Target sequence, UPF0358 protein MW0995 of Staphylococcus aureus: MAKQATMKNAALKQLTKDADEILHLIKVQLDNLTLPSCPLYEEVLDTQMFGLQKEVDFAVKLGLVDREDGKQIMLRLEKELSKLHEAFTLV

Starting antibody Fv: VH: EVQLVQSGAEVKKPGASVKVSCKASGYTSDKDKIHWVRQAPGQGLEWIGGITDSSGVAVYRRKFQGRVTMTADTSTSTVYMELSSLRSEDTAVYYCARKEEEHTLPVWGQGTLVTVSS VL: DVQVTQSPSSLSASVGDRVTITCRSSQSNPYPNGNNSASWYLHKPGKAPQLLIYETSKLASGVPDRFSGSGSGTDFTLTISSLQPEDFATYYCMQVFQVQFTFGQGTKVEIK

In silico complex, binder last:
Amino acid sequence: MAKQATMKNAALKQLTKDADEILHLIKVQLDNLTLPSCPLYEEVLDTQMFGLQKEVDFAVKLGLVDREDGKQIMLRLEKELSKLHEAFTLV
Amino acid sequence: EVQLVQSGAEVKKPGASVKVSCKASGYTSDKDKIHWVRQAPGQGLEWIGGITDSSGVAVYRRKFQGRVTMTADTSTSTVYMELSSLRSEDTAVYYCARKEEEHTLPVWGQGTLVTVSS
Amino acid sequence: DVQVTQSPSSLSASVGDRVTITCRSSQSNPYPNGNNSASWYLHKPGKAPQLLIYETSKLASGVPDRFSGSGSGTDFTLTISSLQPEDFATYYCMQVFQVQFTFGQGTKVEIK
Repeated sequence: MAKQATMKNAALKQLTKDADEILHLIKVQLDNLTLPSCPLYEEVLDTQMFGLQKEVDFAVKLGLVDREDGKQIMLRLEKELSKLHEAFTLV
Repeated sequence: EVQLVQSGAEVKKPGASVKVSCKASGYTSDKDKIHWVRQAPGQGLEWIGGITDSSGVAVYRRKFQGRVTMTADTSTSTVYMELSSLRSEDTAVYYCARKEEEHTLPVWGQGTLVTVSS
Repeated sequence: DVQVTQSPSSLSASVGDRVTITCRSSQSNPYPNGNNSASWYLHKPGKAPQLLIYETSKLASGVPDRFSGSGSGTDFTLTISSLQPEDFATYYCMQVFQVQFTFGQGTKVEIK
């Protein structure tokens, strides 16, 4: 009971940290869309989102993270990434 | 056919703010992308920034970052550009323009003269 | 910041003359959105700018075929094959760099 609850908390904390790192990259790109020296590519972010999705799926399959918590982690990032994608359509 | 109609001329003191509106009429879409371009006397066209009507996602030229805010009201098909901390060099005609798929601005409003003088 | 420079800044010409305006950017588009093209606008005092050329060489709707565009990379050209009285105006090129429209400084075409 206590060991599994500790592992569930650790898994969710690590996934949130990994998500926050990607969120930071998205926000940096959003803040620097007009700077020619900011080389963050849409394809690179999509690849990192795919990687995070695989981490979440693994944790859910092992019962370490609830499916709903995994969905919320991804939705937070997808919402911000959608803003970035929409900004590129301005031009 | 889409037309863009802008609000009327403004006279402002240095340090004040101005808010210019741009209303789309005719055939409109909630995915319209509206840009703002200005021309100061004796100067060329200068891009300020752009906004997506439906989402309110905006991007500003860095020169204007911190002084410009663009907002959208989809219920009235109107976008707004607000420029704060006005200086005399902000005296210009301000245009809104609608972006098209070819990375172009084919549809323009009539322009709004903003005069900043003491 | 990317600079877009037109040449010449002004010119005097007569009706019937061939006019050529160049547009050069300080760098190519550094972002992979594929925007290595230019568009051209005509602007007369008291009127809104008018799109003439898009995607480097394509005529906008209603634009007469005396206007033509060419170029690639950092260098683009607008040509007016036979200048007409209504063509006396200021011409701007525009290029896209990342999520930013950048206009050239303009070329004023005046009657001689």

The site on the target comprised a loop region from Leu33 to Leu40, the acidic Glu42 and Glu43 beyond it, and a helix bearing Lys83 and Glu86 to Leu90, followed by the terminal Val91. Antibody residues are marked HC (heavy chain) or LC (light chain) and numbered sequentially along each chain; unmarked residues belong to the target. Initially, the HC mainly covered the helix, the LC mainly covered the loop, and both met Val91.

All structures were computer models, and effects on binding were predicted from them rather than measured. Each round was built on and compared with the reference, the best design up to that point.

Round 1 introduced HC Thr52Val, and predicted binding improved. In CDR-H2, threonine had hydrogen-bonded to Glu86, whereas the similarly sized valine rested against Leu90, as LC Val99 now did too. Covering this leucine was probably worth more than the hydrogen bond. The mutant became the reference.

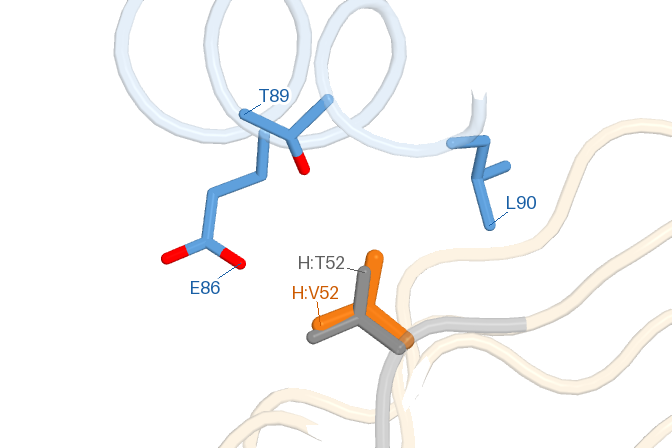
HC Thr52Val beside Glu86, Thr89 and Leu90, with the old side chain gray, the new one orange and target residues blue. Dashes in these pictures mark polar contacts in a single prediction; only those that persist from model to model count as bonds in the text.

In round 2, HC Lys33Tyr + HC Val57Met + LC Val99Trp reduced predicted binding. The tyrosine hydrogen-bonded to Thr89 and the methionine reached Leu90. The tryptophan, in CDR-L3, gained Leu40 but lost Ala87, Leu90 and a backbone hydrogen bond to Leu33. Added bulk may have disturbed a close fit, although no single mutation could be blamed.

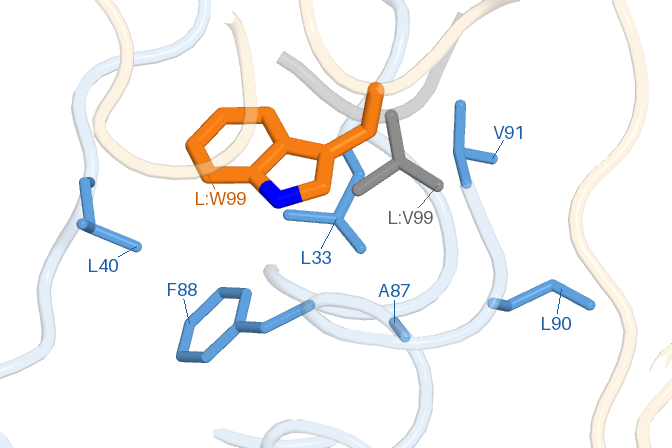
LC Val99Trp among Leu33, Leu40, Phe88 and Leu90.

Round 3 tested HC Ile34Tyr + HC Val52Ser + LC Gln100Glu, which probably reduced predicted binding. The serine exchanged Leu90 for a hydrogen bond to Glu86, echoing the original threonine and perhaps undoing the earlier gain. The tyrosine made no stable contact and the glutamate stayed against Thr34, while neighboring LC Val99 lost its backbone bond to Leu33.

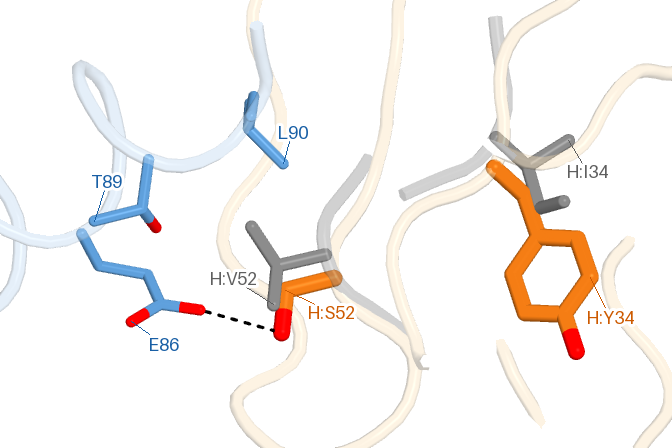
HC Val52Ser and HC Ile34Tyr, shown with Glu86, Thr89 and Leu90.

With HC Ser29Phe + LC Tyr31Phe + LC Ala38Val in round 4, predicted binding was essentially unchanged. LC Phe31, in CDR-L1, lay against Pro36, Pro39 and Tyr41, where the tyrosine had made no lasting contact. The other two positions remained unengaged. The extra packing brought no evident benefit, and the reference was retained.

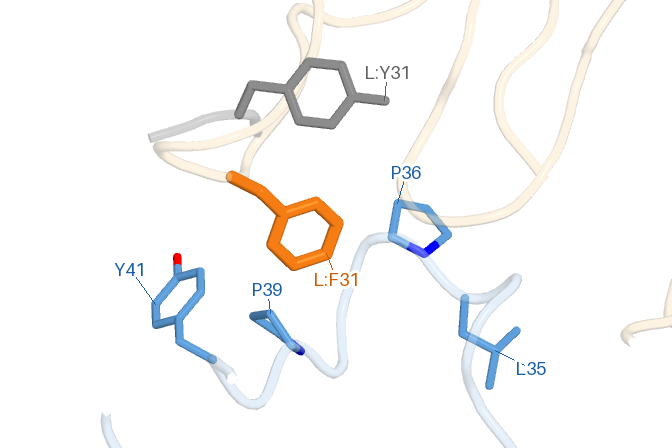
LC Tyr31Phe near Pro36, Pro39 and Tyr41, with the earlier antibody superposed on the new pose.

Round 5, HC Val52Leu + HC Lys99Leu + LC Pro30Tyr, reduced predicted binding. HC Leu52 touched Glu86 instead of Leu90, and LC Val99 also lost Leu90. In CDR-H3, HC Leu99 preserved packing against Leu90 and Val91 but could not replace lysine's hydrogen bonds to the Thr89 and Val91 backbone. The tyrosine did not engage the target. Poorer coverage of Leu90 or the missing bonds could have contributed.

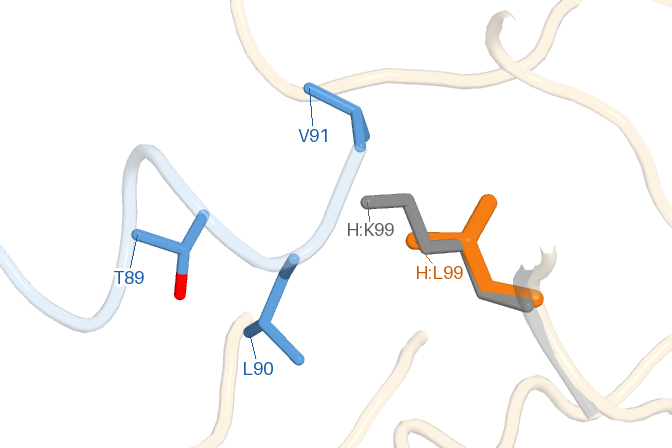
HC Lys99Leu next to Thr89, Leu90 and Val91.

Round 6 combined HC Val57His + LC Gln98Ile + LC Phe101Leu, and predicted binding was reduced. The histidine bonded to the Lys83 backbone but left Glu86. The isoleucine traded hydrogen bonds to the Leu33 and Ser37 backbone for nonpolar contact with Leu40 and Phe88. The leucine only grazed Val91, which the phenylalanine had covered. Since LC Val99 also lost its bond to Leu33, a loosened CDR-L3 was a plausible cause.

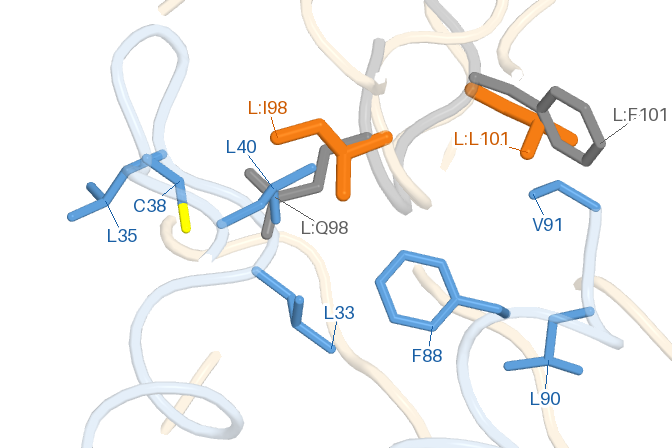
LC Gln98Ile and LC Phe101Leu with Leu33, Leu40, Phe88 and Val91.

HC Val52Tyr alone, in round 7, reduced predicted binding. The tyrosine kept Leu90, added Glu86 and hydrogen-bonded to Thr89. However, HC Lys99 lost its bond to the Thr89 backbone, and HC Trp47 parted from Thr34. The ring apparently needed more room than this position offered, making its contacts at the expense of others.

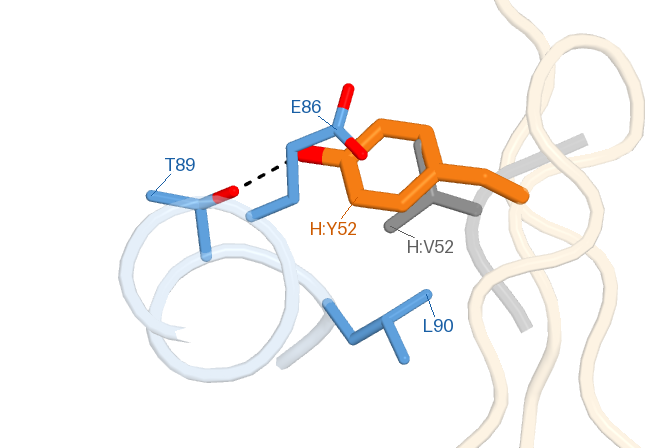
HC Val52Tyr beside Glu86, Thr89 and Leu90.

In round 8, HC Glu101Arg + LC Asn29Phe + LC Pro32Arg improved predicted binding. None of the replaced residues had made a stable contact. LC Arg32 now formed a salt bridge from CDR-L1 to Glu42, HC Arg101 brushed Val91, and the phenylalanine stayed unengaged. LC Gln98 also gained hydrogen bonds to the Pro36 and Cys38 backbone. Positive charge plausibly suited this acidic part of the site, though the contributions were not separated. All three mutations entered the reference.

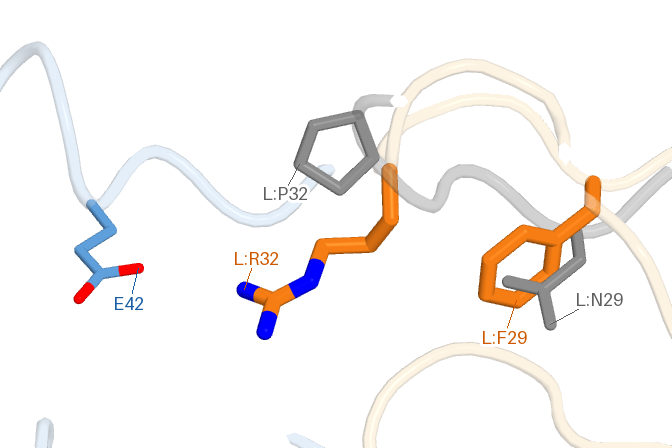
LC Pro32Arg and LC Asn29Phe, shown with Glu42.

Round 9 applied HC Asp30Thr + HC Asp32Leu + LC Tyr31Phe and left predicted binding about the same, so the mutations were set aside. Neither CDR-H1 position engaged the target before or after, and the phenylalanine met Leu40 as the tyrosine had. The Glu42 salt bridge disappeared without a net penalty, suggesting that it was not the whole explanation for round 8.

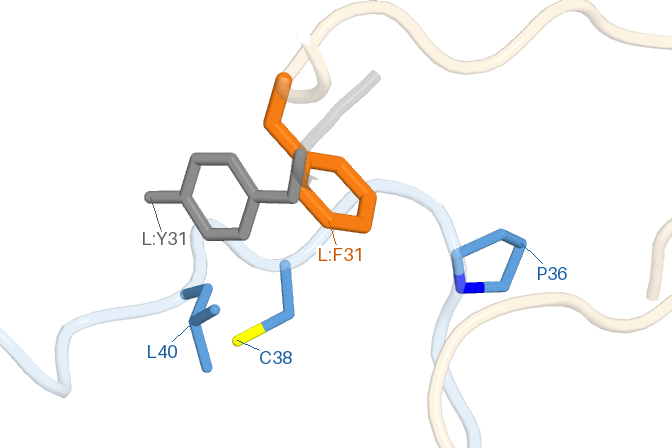
LC Tyr31Phe near Pro36, Cys38 and Leu40, with the earlier antibody overlaid on the new pose.

After HC Asp32Asn + HC Val52Asn + LC Ala38Pro in round 10, predicted binding was unchanged. HC Asn52 hydrogen-bonded to Glu86 and Thr89 while preserving valine's contact with Leu90; the other two positions stayed out of contact. Polarity thus seemed acceptable in a compact side chain that still reached Leu90. The reference was kept.

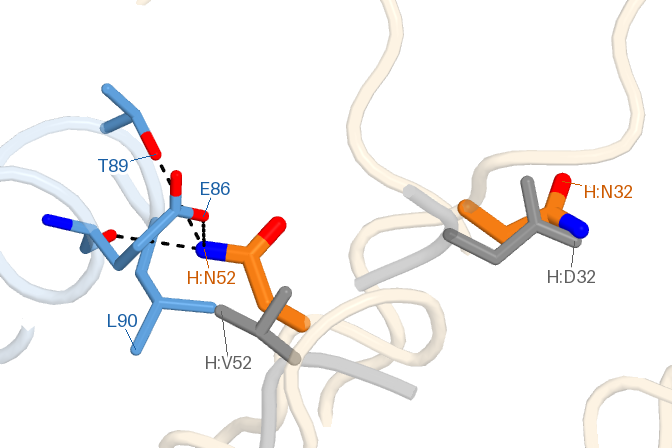
HC Val52Asn and HC Asp32Asn with Glu86, Thr89 and Leu90.

Round 11 introduced HC Lys33Asp + HC Ile51Tyr + LC Tyr31Glu, which greatly reduced predicted binding. The short aspartate kept Leu90 but lost Thr89, and the glutamate gave up Leu40. HC position 51 only skimmed Leu90 in either form. The Glu42 salt bridge and the LC Gln98 bonds to Pro36 and Cys38 also vanished. The two new carboxylates were probably ill suited to a surface of leucines and glutamates.

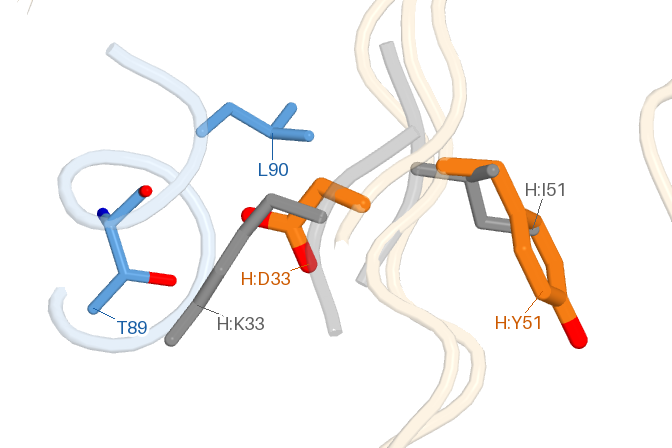
HC Lys33Asp and HC Ile51Tyr near Thr89 and Leu90.

In round 12, HC Lys33Asn + HC Val52Glu + LC Gln98Val sharply reduced predicted binding. The original residues had held the helix at Glu86, Thr89 and Leu90, and the loop at Pro36, Cys38 and Leu40. The mutant could not be placed reliably, so repulsion from Glu86 and loss of glutamine's hydrogen bonds remained conjectures.

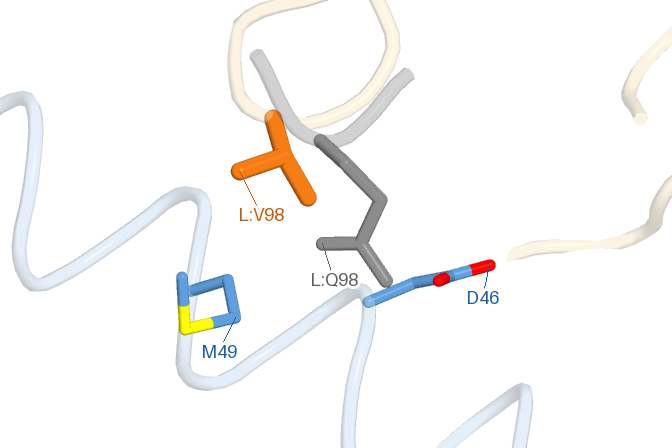
LC Gln98Val with Asp46 and Met49, the earlier antibody superposed on the new pose.

Round 13 tested HC Lys33His + LC Ala60Glu + LC Gln98Gly, with no appreciable change in predicted binding. The histidine retained Thr89 and Leu90 and added hydrogen bonds to Thr89, while LC position 60 remained out of contact. Glycine gave up glutamine's bonds to the loop, but LC Phe97 gained Pro36, and LC Tyr31 and LC Arg32 reached Phe88. These gains may have offset the loss. The reference stood.

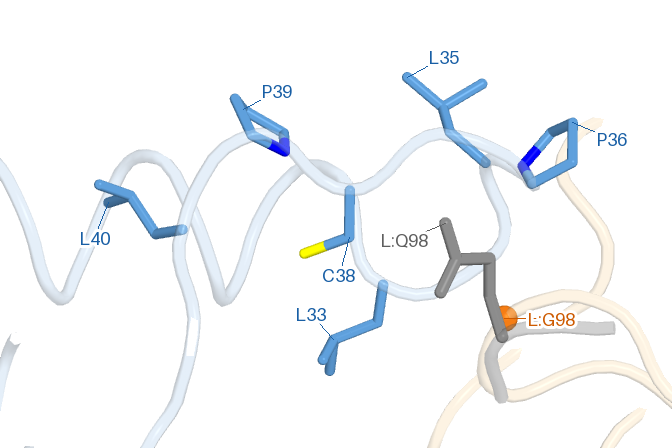
LC Gln98Gly beside loop residues including Leu33, Pro36, Cys38 and Leu40.

With HC Ile51Val + HC Val59Trp + LC Val99Tyr in round 14, predicted binding was greatly reduced. The isoleucine had hardly reached the target, but both replaced valines had bridged Leu33 and the helix: HC Val59 at Ala87 and Leu90, LC Val99 at Phe88. No dependable model of the complex emerged. Large aromatic rings may not have fitted these spaces.

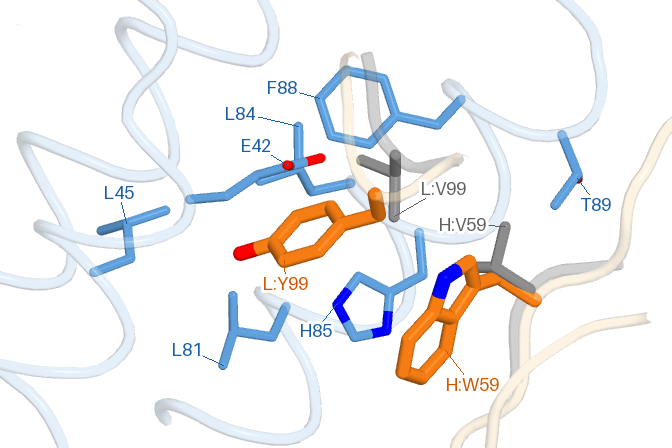
LC Val99Tyr and HC Val59Trp with Leu45, Leu84, His85 and Phe88, the earlier antibody overlaid on the new pose.

HC Ala58Thr, in round 15, left predicted binding unchanged and was not adopted. Although this CDR-H2 position lay between two interface valines, neither alanine nor threonine contacted the target consistently. Elsewhere, LC Tyr31 shifted from Leu40 to Pro36 and Ser37, and the Glu42 salt bridge lapsed.

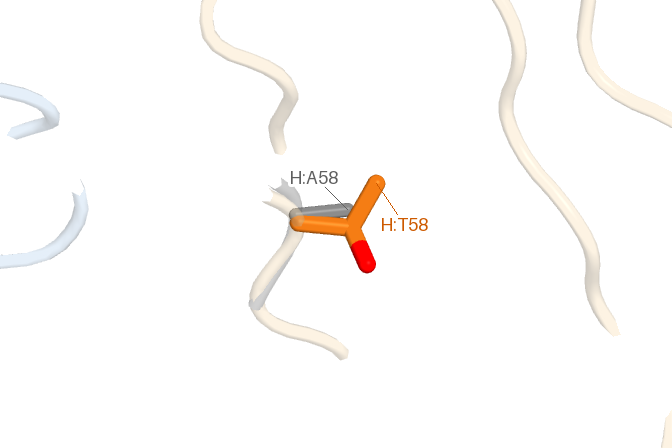
HC Ala58Thr, with no target residue near enough to show.

Round 16 examined HC Lys99Leu alone; predicted binding held level. Leucine maintained contact with Leu90 and Val91 without lysine's bond to the Thr89 backbone, suggesting that the hydrocarbon portion was sufficient. The reduction in round 5 therefore more likely involved the other mutations, although the reference had since changed. Lysine was retained.

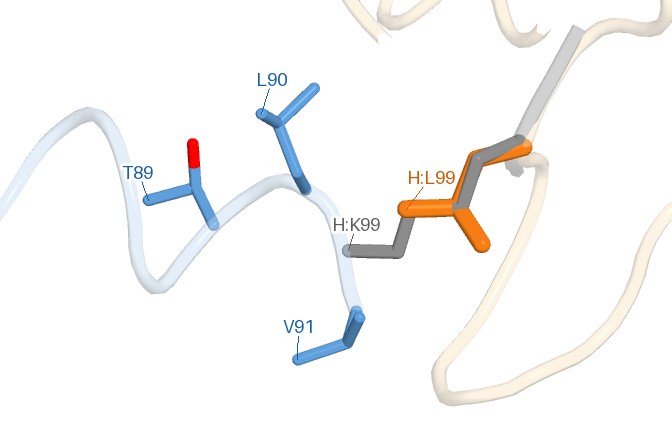
HC Lys99Leu against Thr89, Leu90 and Val91.

In round 17, HC Ser54Thr made no clear difference to predicted binding and was not carried forward. Neither small hydroxyl side chain engaged the target from this CDR-H2 position. The Glu42 salt bridge again dropped out at no apparent cost.

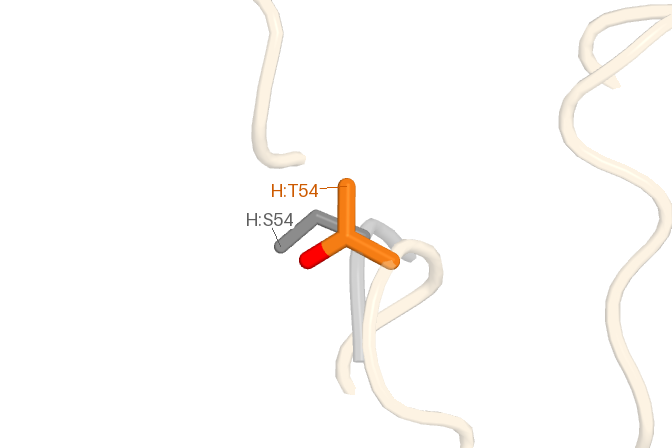
HC Ser54Thr, with no target residue within drawing range.

Round 18 combined HC Gly50Val + HC His103Trp + LC Gln98Glu, and predicted binding was strongly reduced. The glycine had grazed Leu90, the histidine had held Val91 through packing and a backbone hydrogen bond, and the glutamine had bonded to the loop. The new pose was too uncertain to interpret. Crowding near the target's terminus was possible, as was a penalty for replacing a hydrogen-bond-donating amide with a carboxylate.

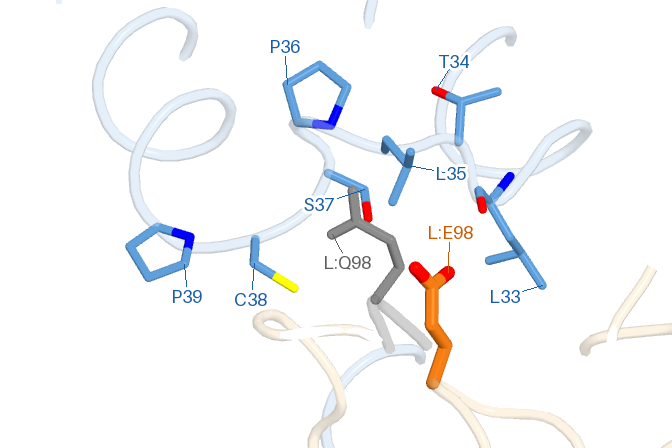
LC Gln98Glu with the loop from Leu33 to Pro39.

In round 19, HC Asp53Thr + LC Tyr31Phe + LC Asn35Lys slightly improved predicted binding. The phenylalanine kept Leu40 and added Phe88 and Val91, while LC Arg32 also reached Phe88. The other two positions made no stable contact before or after. Because LC Tyr31Phe had appeared in two neutral rounds, the gain may also have depended on the more positive charge. This design became the reference.

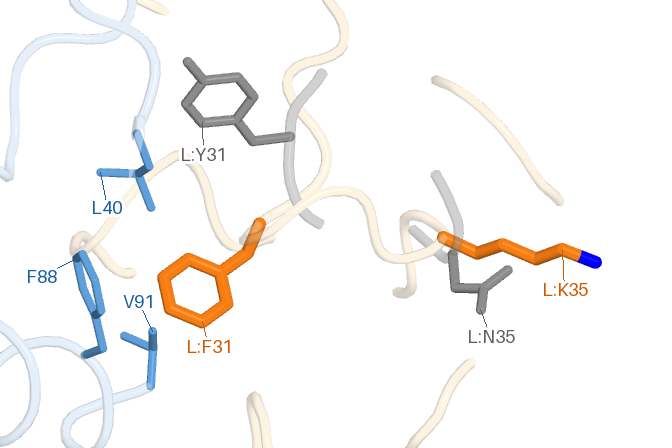
LC Tyr31Phe and LC Asn35Lys with Leu40, Phe88 and Val91, the earlier antibody superposed on the new pose.

The best design overall carried HC Thr52Val + HC Asp53Thr + HC Glu101Arg + LC Asn29Phe + LC Tyr31Phe + LC Pro32Arg + LC Asn35Lys. Its predicted binding was greatly improved over the start, and its interface was modelled with moderate confidence.

Final sequence: VH: EVQLVQSGAEVKKPGASVKVSCKASGYTSDKDKIHWVRQAPGQGLEWIGGIVTSSGVAVYRRKFQGRVTMTADTSTSTVYMELSSLRSEDTAVYYCARKEREHTLPVWGQGTLVTVSS VL: DVQVTQSPSSLSASVGDRVTITCRSSQSFPFRNGKNSASWYLHKPGKAPQLLIYETSKLASGVPDRFSGSGSGTDFTLTISSLQPEDFATYYCMQVFQVQFTFGQGTKVEIK

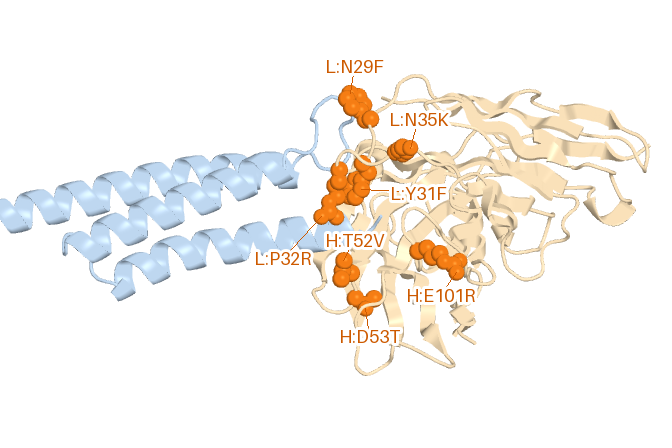
The whole final complex, with the target pale blue, the antibody pale orange and side chains differing from the start as orange spheres.

Taken together, the predictions favored close nonpolar packing around Leu33, Phe88, Leu90 and Val91. On the helix, this meant a compact residue reaching Leu90 at HC position 52 (valine, with asparagine tolerated), supported by HC Val57 and HC Val59. Lysine or histidine at HC position 33 covered Thr89 and Leu90, and lysine or leucine served at HC position 99. HC His35, HC Ser55 and HC His103 supplied hydrogen bonds to Leu90, Glu86 and Val91, respectively.

On the loop side, the models favored keeping LC Val99 with its backbone bond to Leu33, an aromatic ring at LC position 31 against Leu40, and LC Phe101 against Val91. LC Gln98 bonded to the loop backbone, though glycine was tolerated in one combination. Added positive charge, including LC Arg32 near Glu42, accompanied two improvements, but the salt bridge itself appeared dispensable. The predictions disfavored tyrosine at HC position 52. On the evidence of combined mutations only, they also argued against large rings at HC position 59 and LC position 99, and against acidic residues at HC positions 33 and 52 and LC positions 31 and 98.